# Mutating a nanobody against leucyl/phenylalanyl-tRNA--protein transferase

The target is leucyl/phenylalanyl-tRNA--protein transferase: MVFKLDDQTIVFPAPDLADPDGLLAIGGDLRPERLILAYKNGIFPWFSEGDPICWYAPAERCVIFPENVKVSKSMDRIFKLKLFEITYDQAFKEVVENCAIINRKEQDGTWITKEMQTAYLDLHQRGHAHSVEVWQDGLLVGGLYGVQINQVFCGESMFSKASNASKAALIWLCRYKDFNVIDCQLPNNHLMSLGAEMISNGRYLNLLKTN

The starting nanobody, numbered sequentially rather than by an antibody scheme: EVQLVESGGGLVQPGGSLRLSCAASGRTPDIPSMAWYRQAPGKGRELVAGISRFGSANYADSVKGRFTISRDNAKNTLYLQMNSLRPEDTAVYYCVARRRILPMEPRTEDYDPDYWGQGTLVTVSS

Folding the sequences together gives this model.
Amino acid sequence: MVFKLDDQTIVFPAPDLADPDGLLAIGGDLRPERLILAYKNGIFPWFSEGDPICWYAPAERCVIFPENVKVSKSMDRIFKLKLFEITYDQAFKEVVENCAIINRKEQDGTWITKEMQTAYLDLHQRGHAHSVEVWQDGLLVGGLYGVQINQVFCGESMFSKASNASKAALIWLCRYKDFNVIDCQLPNNHLMSLGAEMISNGRYLNLLKTN
Amino acid sequence: EVQLVESGGGLVQPGGSLRLSCAASGRTPDIPSMAWYRQAPGKGRELVAGISRFGSANYADSVKGRFTISRDNAKNTLYLQMNSLRPEDTAVYYCVARRRILPMEPRTEDYDPDYWGQGTLVTVSS
Repeated sequence: MVFKLDDQTIVFPAPDLADPDGLLAIGGDLRPERLILAYKNGIFPWFSEGDPICWYAPAERCVIFPENVKVSKSMDRIFKLKLFEITYDQAFKEVVENCAIINRKEQDGTWITKEMQTAYLDLHQRGHAHSVEVWQDGLLVGGLYGVQINQVFCGESMFSKASNASKAALIWLCRYKDFNVIDCQLPNNHLMSLGAEMISNGRYLNLLKTN
Repeated sequence: EVQLVESGGGLVQPGGSLRLSCAASGRTPDIPSMAWYRQAPGKGRELVAGISRFGSANYADSVKGRFTISRDNAKNTLYLQMNSLRPEDTAVYYCVARRRILPMEPRTEDYDPDYWGQGTLVTVSS
């Protein structure tokens, strides 16, 4: 069953108590201590506007091992021709805002979204969250952000305003940063085409502990 | 891919009742939000009722008190109980599932999270 969190104690149920779709708990808050505890235990928040905070711990985790990332000839050409400029931690707030704005054309009921943005900006200021920025002609055209736990980059969200911009961000992260694994949380065909694979939550938790 | 198949439409007299069903199938086991829309002849699609995964329901003013939306998450099935039907309720009724964008799925301006069924016709006439 789905567990209900309170705001007085920062704890989670055991991740293997999650429902078949990965939903473990609802409620609580997005304070830095709770978010870090969640990520360290393979738990991530994922919820829609108007819903309570939902915490997920899927039995299988979608990850990319950087050494296995698949780079098509067309993407390799994009890097060779330097069609994008790519930076790290230069515009974290703007990356988060673009992820939020593109998904939300209307701003009604966005208090949970603003709370998420504030929470991840706080994590960034504390050195826990990082961003990749993709620039074209001086404009931010794509990016991604996530939380670092040891040598794991726990991806949170990404956006793309130009073809291939988010894909470029993810490949760049794999090639030019020293993470052992990129956590993508849940699978999709886009990630699988880039070489993502499913691993058990137990194996994922071991990767979170490794320096 | 999600497939939505509506059923339960038909011809009914004013004041009558119908129960629409929508079966969801495919590779998306988590459909956090579902809704019924309708389209009367010559008009645009309008929301009739929506329901969250947690059972929170909302209704268009024109159907409040007469229609009841519900869902069975175990069967991935959405229902619409329509009571006290009126001629103005005549429309094609569509089941809509809104999937939640995945964490590392690219957000783009052209993203459309909605999956639509083929529709089922409801005719309310004497």

All structures and outcomes here come from computed predictions of the interface, not from measurements.

## 1. F54S and R107W

The binder's F54, in CDR2, rests against target L23, I26, D51, P52 and C54. Its R107, in CDR3, touches target C99, I102 and F159 and hydrogen-bonds to S157, M158 and S160. Is the nanobody a worse binder after F54S and R107W?

Yes, it is predicted to bind far worse, and no reliable pose emerges. Losing the phenyl ring or crowding in tryptophan could each be responsible.

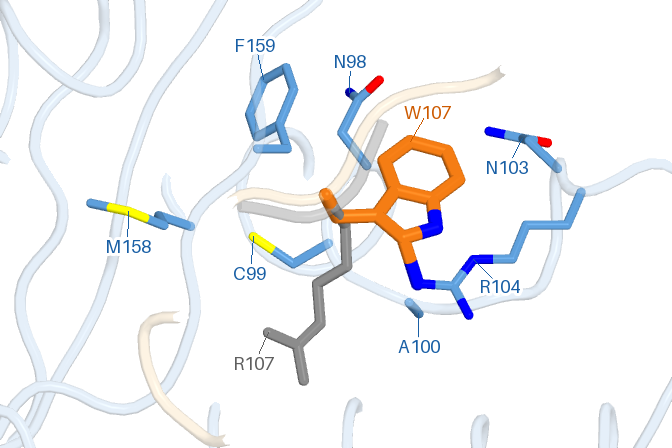
R107W, with the old side chain gray, the new one orange, and target residues including C99, M158 and F159 blue. Each close-up shows one of several predicted models, with close polar atoms joined by dashes; the text counts only contacts that most of the models share.

## 2. R100A and M104I

In CDR3, R100 touches target W46 and F47 and hydrogen-bonds to Y56 and the W46 backbone. Binder M104 sits among target G155, E156, S157, C184 and L191. Is it fair to claim that R100A with M104I beats the current lead?

No, predicted binding is far worse, with no dependable pose. Alanine may sacrifice packing, or branched isoleucine may fit poorly.

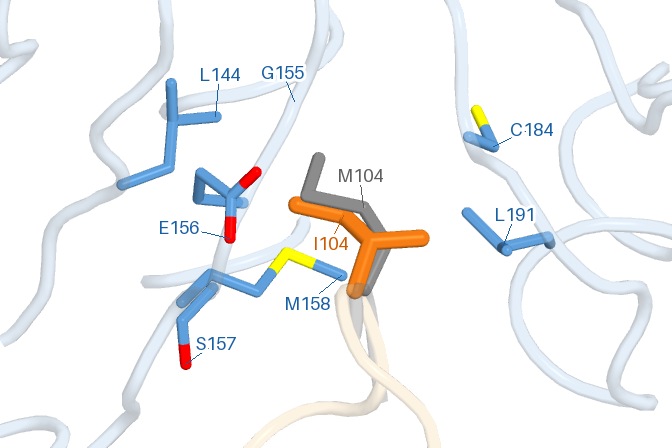
M104I amid target G155, E156, C184 and L191.

## 3. R53N

R53, in CDR2, forms a salt bridge with target D21 and a hydrogen bond with Y56. Does R53N weaken binding?

No, predicted binding looks unaffected. Asparagine makes no lasting contact, suggesting that arginine's polar links add little.

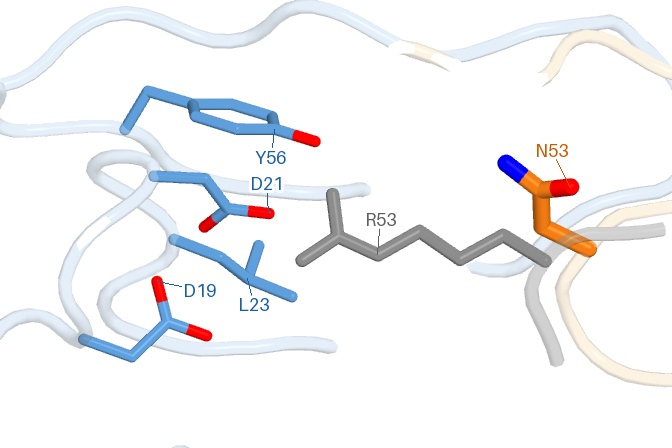
R53N near target D21 and Y56.

## 4. I101P and R107Q

The backbone of I101, in CDR3, hydrogen-bonds to target W46, while binder R107 reaches target C99 and S157. Would I101P with R107Q make a stronger or weaker candidate?

Neither; it is predicted to be equivalent. Proline keeps the backbone bond and adds contact with target W111. Glutamine loses target C99 and S157 but retains I102, F159 and the backbone bonds to M158 and S160. Preserved backbone bonding may explain the tolerance.

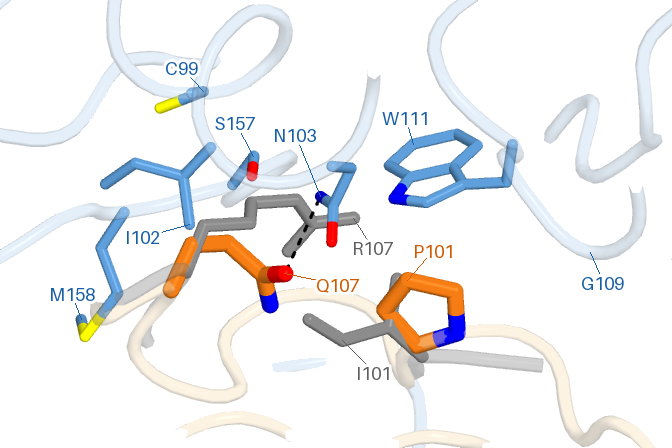
R107Q and I101P with target I102, W111 and M158.

## 5. P103Q and M104Q

P103, in CDR3, lies against target W46 and Q185, and its neighbor M104 fills the pocket by target C184 and L191. Is the binder improved by P103Q and M104Q?

It appears not; predicted binding worsens greatly, and the pose is uncertain. Polar amides may be poor substitutes for nonpolar packing, though neither mutation is isolated.

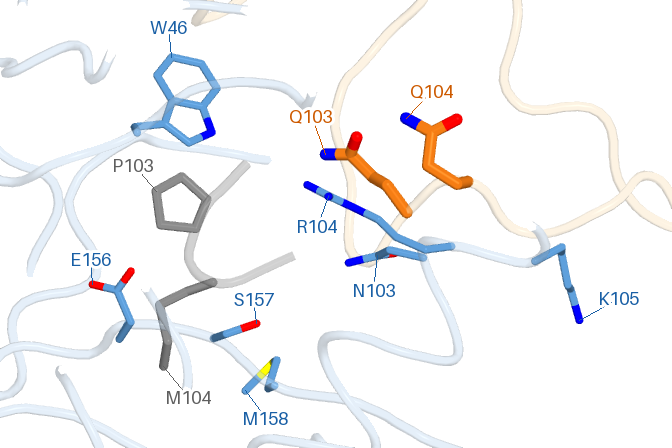
M104Q and P103Q, laid onto the earlier design's pose, with target W46, E156 and M158.

## 6. I101L and P103L

Binder I101 and P103 both meet target W46, the first through its backbone. Is the nanobody a worse binder after I101L and P103L?

Yes, it is predicted to bind worse. L101 keeps the backbone bond, and L103 touches target F44 and E156 as well as W46 and Q185. The added contacts do not explain the decline; perhaps the loop needs proline's rigidity.

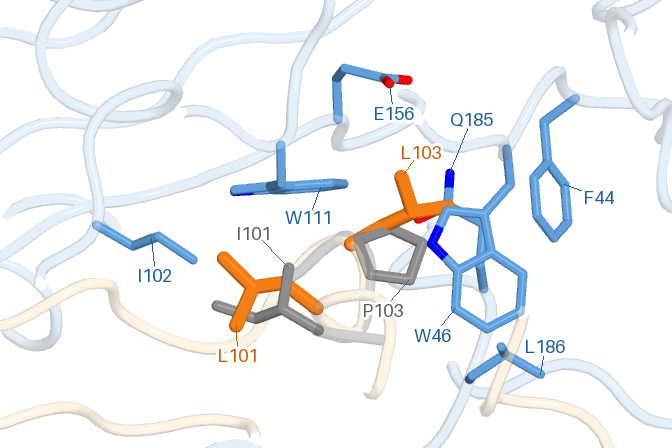
P103L and I101L with target F44, W46, E156 and Q185.

## 7. R53D

Binder R53 bonds with target D21 and Y56. Would a claim that the charge reversal R53D improves binding hold up?

No, the prediction is about equal. Like asparagine, aspartate finds no stable partner, reinforcing the inference that this salt bridge is dispensable.

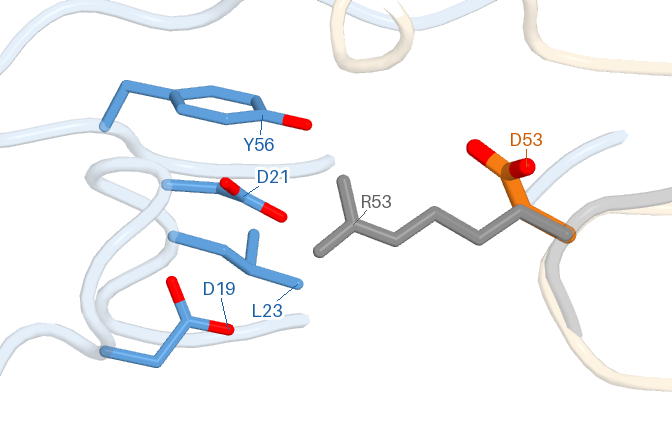
R53D near target D19, D21 and Y56.

## 8. R100F and P106V

Binder R100 engages target W46, F47 and Y56, while P106, in CDR3, touches target M158, S166 and H190. Do R100F and P106V weaken binding?

Yes, the prediction says they do. Phenylalanine meets target W46 and S48 but loses F47 and arginine's hydrogen bonds; valine keeps proline's partners. Elsewhere, binder R53 loses its salt bridge and M104 gains a backbone bond to target E156. An awkward aromatic ring or a looser loop could be the cause.

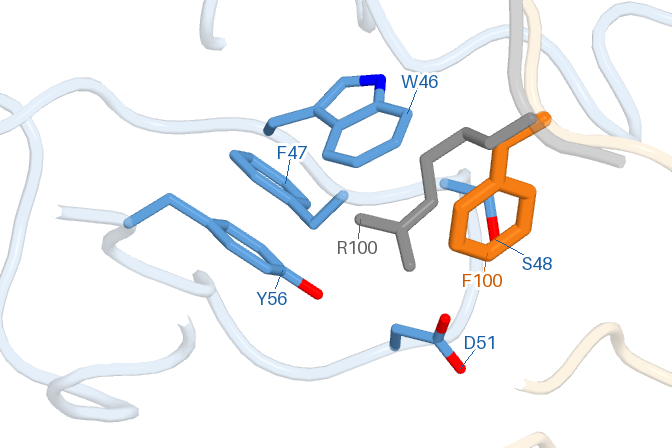
R100F beside target W46, F47 and S48.

## 9. M104H

Binder M104 nestles between target strand residues G155 to S157, C184 and the helix bearing L191. Would M104H make a stronger or weaker candidate?

Far weaker, by prediction, with no trustworthy pose. This lone mutation suggests that the pocket prefers a flexible, unbranched, nonpolar chain, consistent with the isoleucine and glutamine designs.

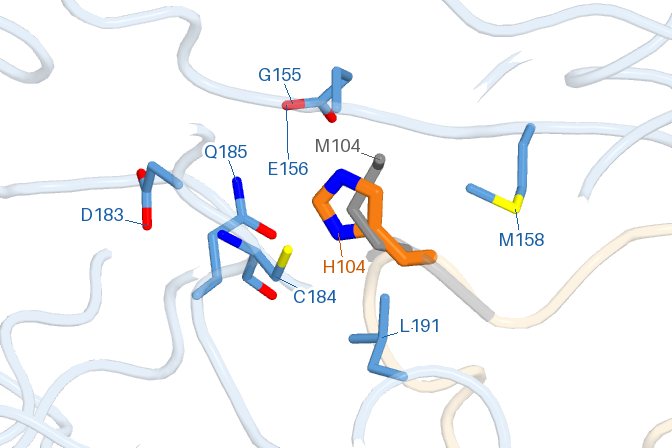
M104H amid target E156, M158, C184 and L191.

## 10. S33R and D114Y

Neither S33, in CDR1, nor D114, in CDR3, consistently touches the target. Is the binder improved by S33R and D114Y?

It appears so: predicted binding is better, and this becomes the current lead. R33 forms a salt bridge with target D51, and Y114 hydrogen-bonds to target D108. Binder R98 also gains target D108 and G109, and binder P29 reaches target W46. Adding positive charge and removing negative charge probably suits these acidic loops, though the credit cannot be divided.

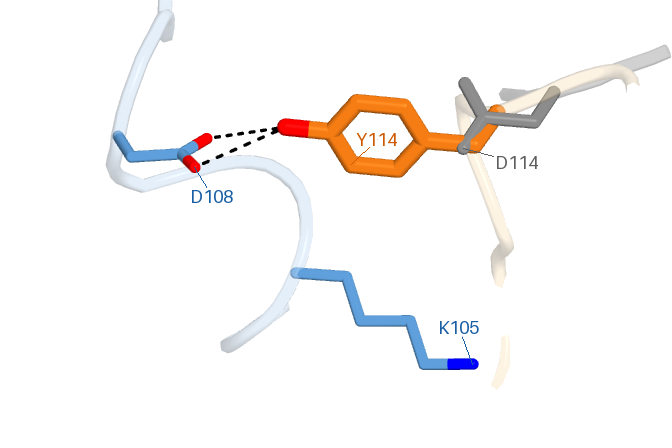
D114Y beside target K105 and D108.

## 11. R107Q and Y111S

Binder R107 now touches target C99, W111, I112 and F159. Y111, in CDR3, rests against target N103 and makes a backbone bond to it. Is the nanobody a worse binder after R107Q and Y111S?

Yes, modelled binding is worse. Glutamine keeps its backbone bonds, but its packing shrinks to target I102 and F159, and serine only grazes N103. The earlier tolerance of R107Q casts suspicion on Y111S, although the background differs.

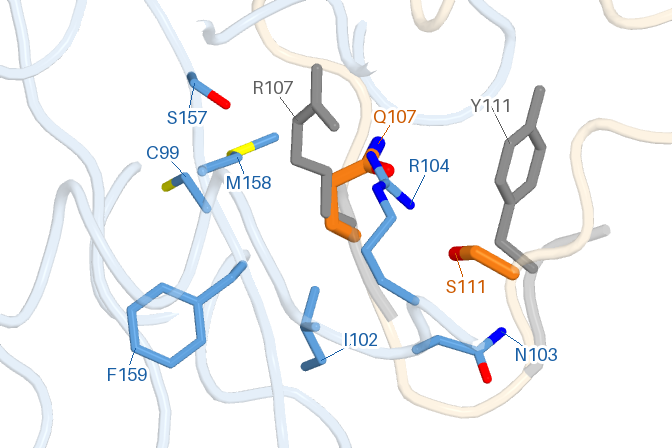
R107Q and Y111S with target I102, N103 and F159.

## 12. E109V

E109, in CDR3, touches target I102 and makes a backbone bond to N103. Can the E109V variant be called a better binder than the current lead?

No, it is predicted to be about equal and is not kept. Valine preserves both interactions, so the charge seems unnecessary.

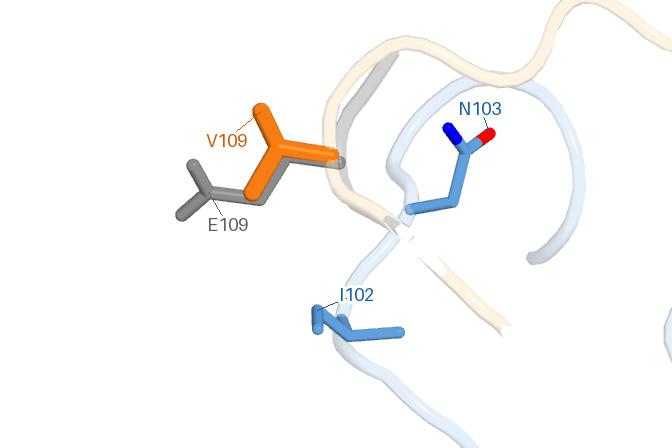
E109V beside target I102 and N103.

## 13. P103D

Binder P103 sits against target W46 and Q185. Does P103D weaken binding?

Yes, by a large predicted margin. Aspartate loses target W46 and merely brushes E156, Q185 and nearby residues, while binder R98 loses its bridge to target D108. A carboxylate near target E156 is probably unfavorable, and lost rigidity would also fit the earlier replacements of this proline.

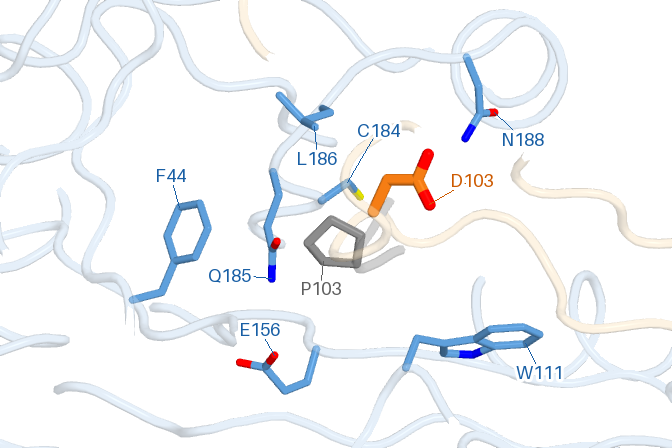
P103D near target E156, Q185 and L186.

## 14. L102G and R107Y

L102, in CDR3, contacts target W46 and L186, while binder R107 pairs its backbone with target M158 and S160. Would L102G with R107Y make a stronger or weaker candidate?

Weaker, the prediction suggests, and the pose shifts. Glycine hardly reaches target W46 and W111; tyrosine meets target I102 and E106 but loses the backbone pairing. Either the missing leucine or the bulky ring could unseat the loop.

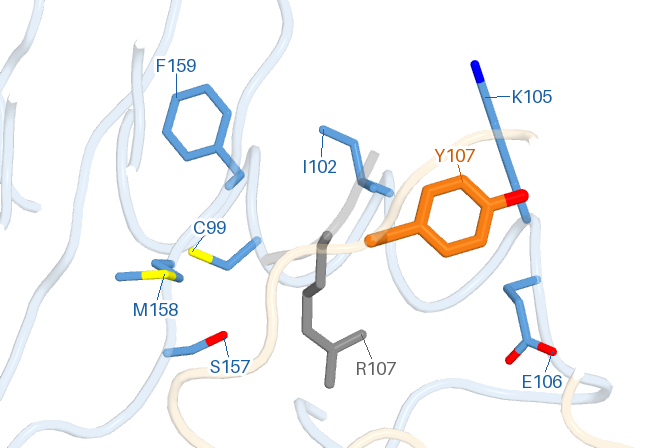
R107Y with target I102, E106 and M158.

## 15. R100L

Binder R100 lies against target W46, F47 and W111 and hydrogen-bonds to Y56. Is the binder improved by R100L?

It appears so: computed binding is better, making this the current lead. Leucine gives up the hydrogen bond, keeps the other aromatic contacts and adds target S48. Binder P32 also gains target S48, and binder P103 gains target W111. A medium-sized aliphatic chain probably suits this aromatic patch; alanine may be too small and phenylalanine too bulky, though neither is tested alone.

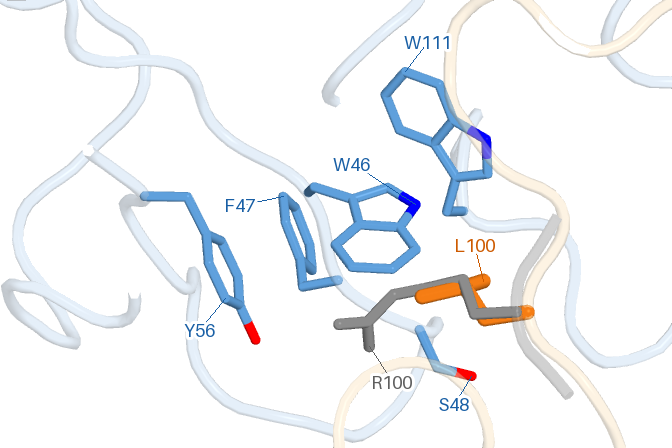
R100L among target W46, F47, S48 and W111.

## 16. P103N and E105R

Binder P103 touches target W46, W111 and Q185, while E105, also in CDR3, only skims target M158 and N188. Is the nanobody a worse binder after P103N and E105R?

Yes, it is predicted to bind far worse and cannot be placed reliably. Every design replacing P103 declines, which points to the proline, but E105R may contribute.

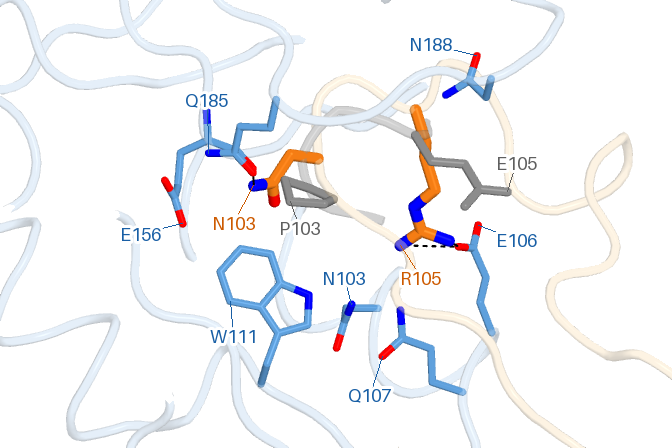
P103N and E105R with target W111, Q185 and N188.

## What does this target want from a binder?

The best design carries S33R, R100L and D114Y, has a confidently modelled interface, and is predicted to bind far better than the start: EVQLVESGGGLVQPGGSLRLSCAASGRTPDIPRMAWYRQAPGKGRELVAGISRFGSANYADSVKGRFTISRDNAKNTLYLQMNSLRPEDTAVYYCVARRLILPMEPRTEDYDPYYWGQGTLVTVSS

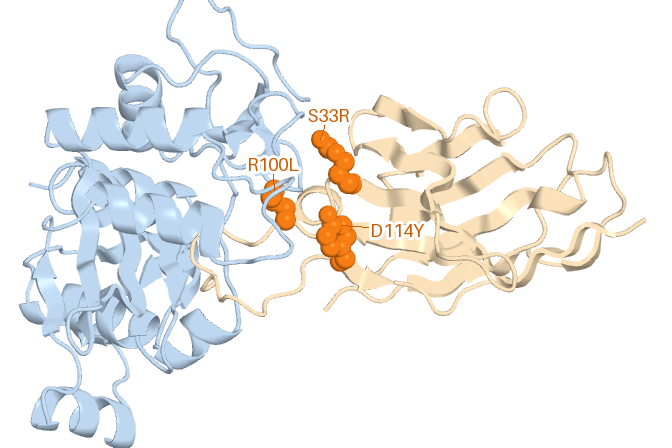
The final complex, with the target pale blue, the binder pale orange and the mutated side chains as orange spheres.

The predictions favor a nonpolar CDR3 core: leucine at 100 against target W46, F47 and W111, rigid proline at 103, and flexible methionine at 104. Paired mutations more tentatively support keeping binder F54, L102, P106 and Y111, along with the backbone pairing of position 107 with target M158 and S160. Around that core, they favor binder R33 and Y114 together, facing the target's acidic D51 and D108.

Binder positions 53 and 109 tolerate the substitutions tried. The predictions argue against replacing P103 or M104 and, less certainly, against aromatic rings at 100 or 107.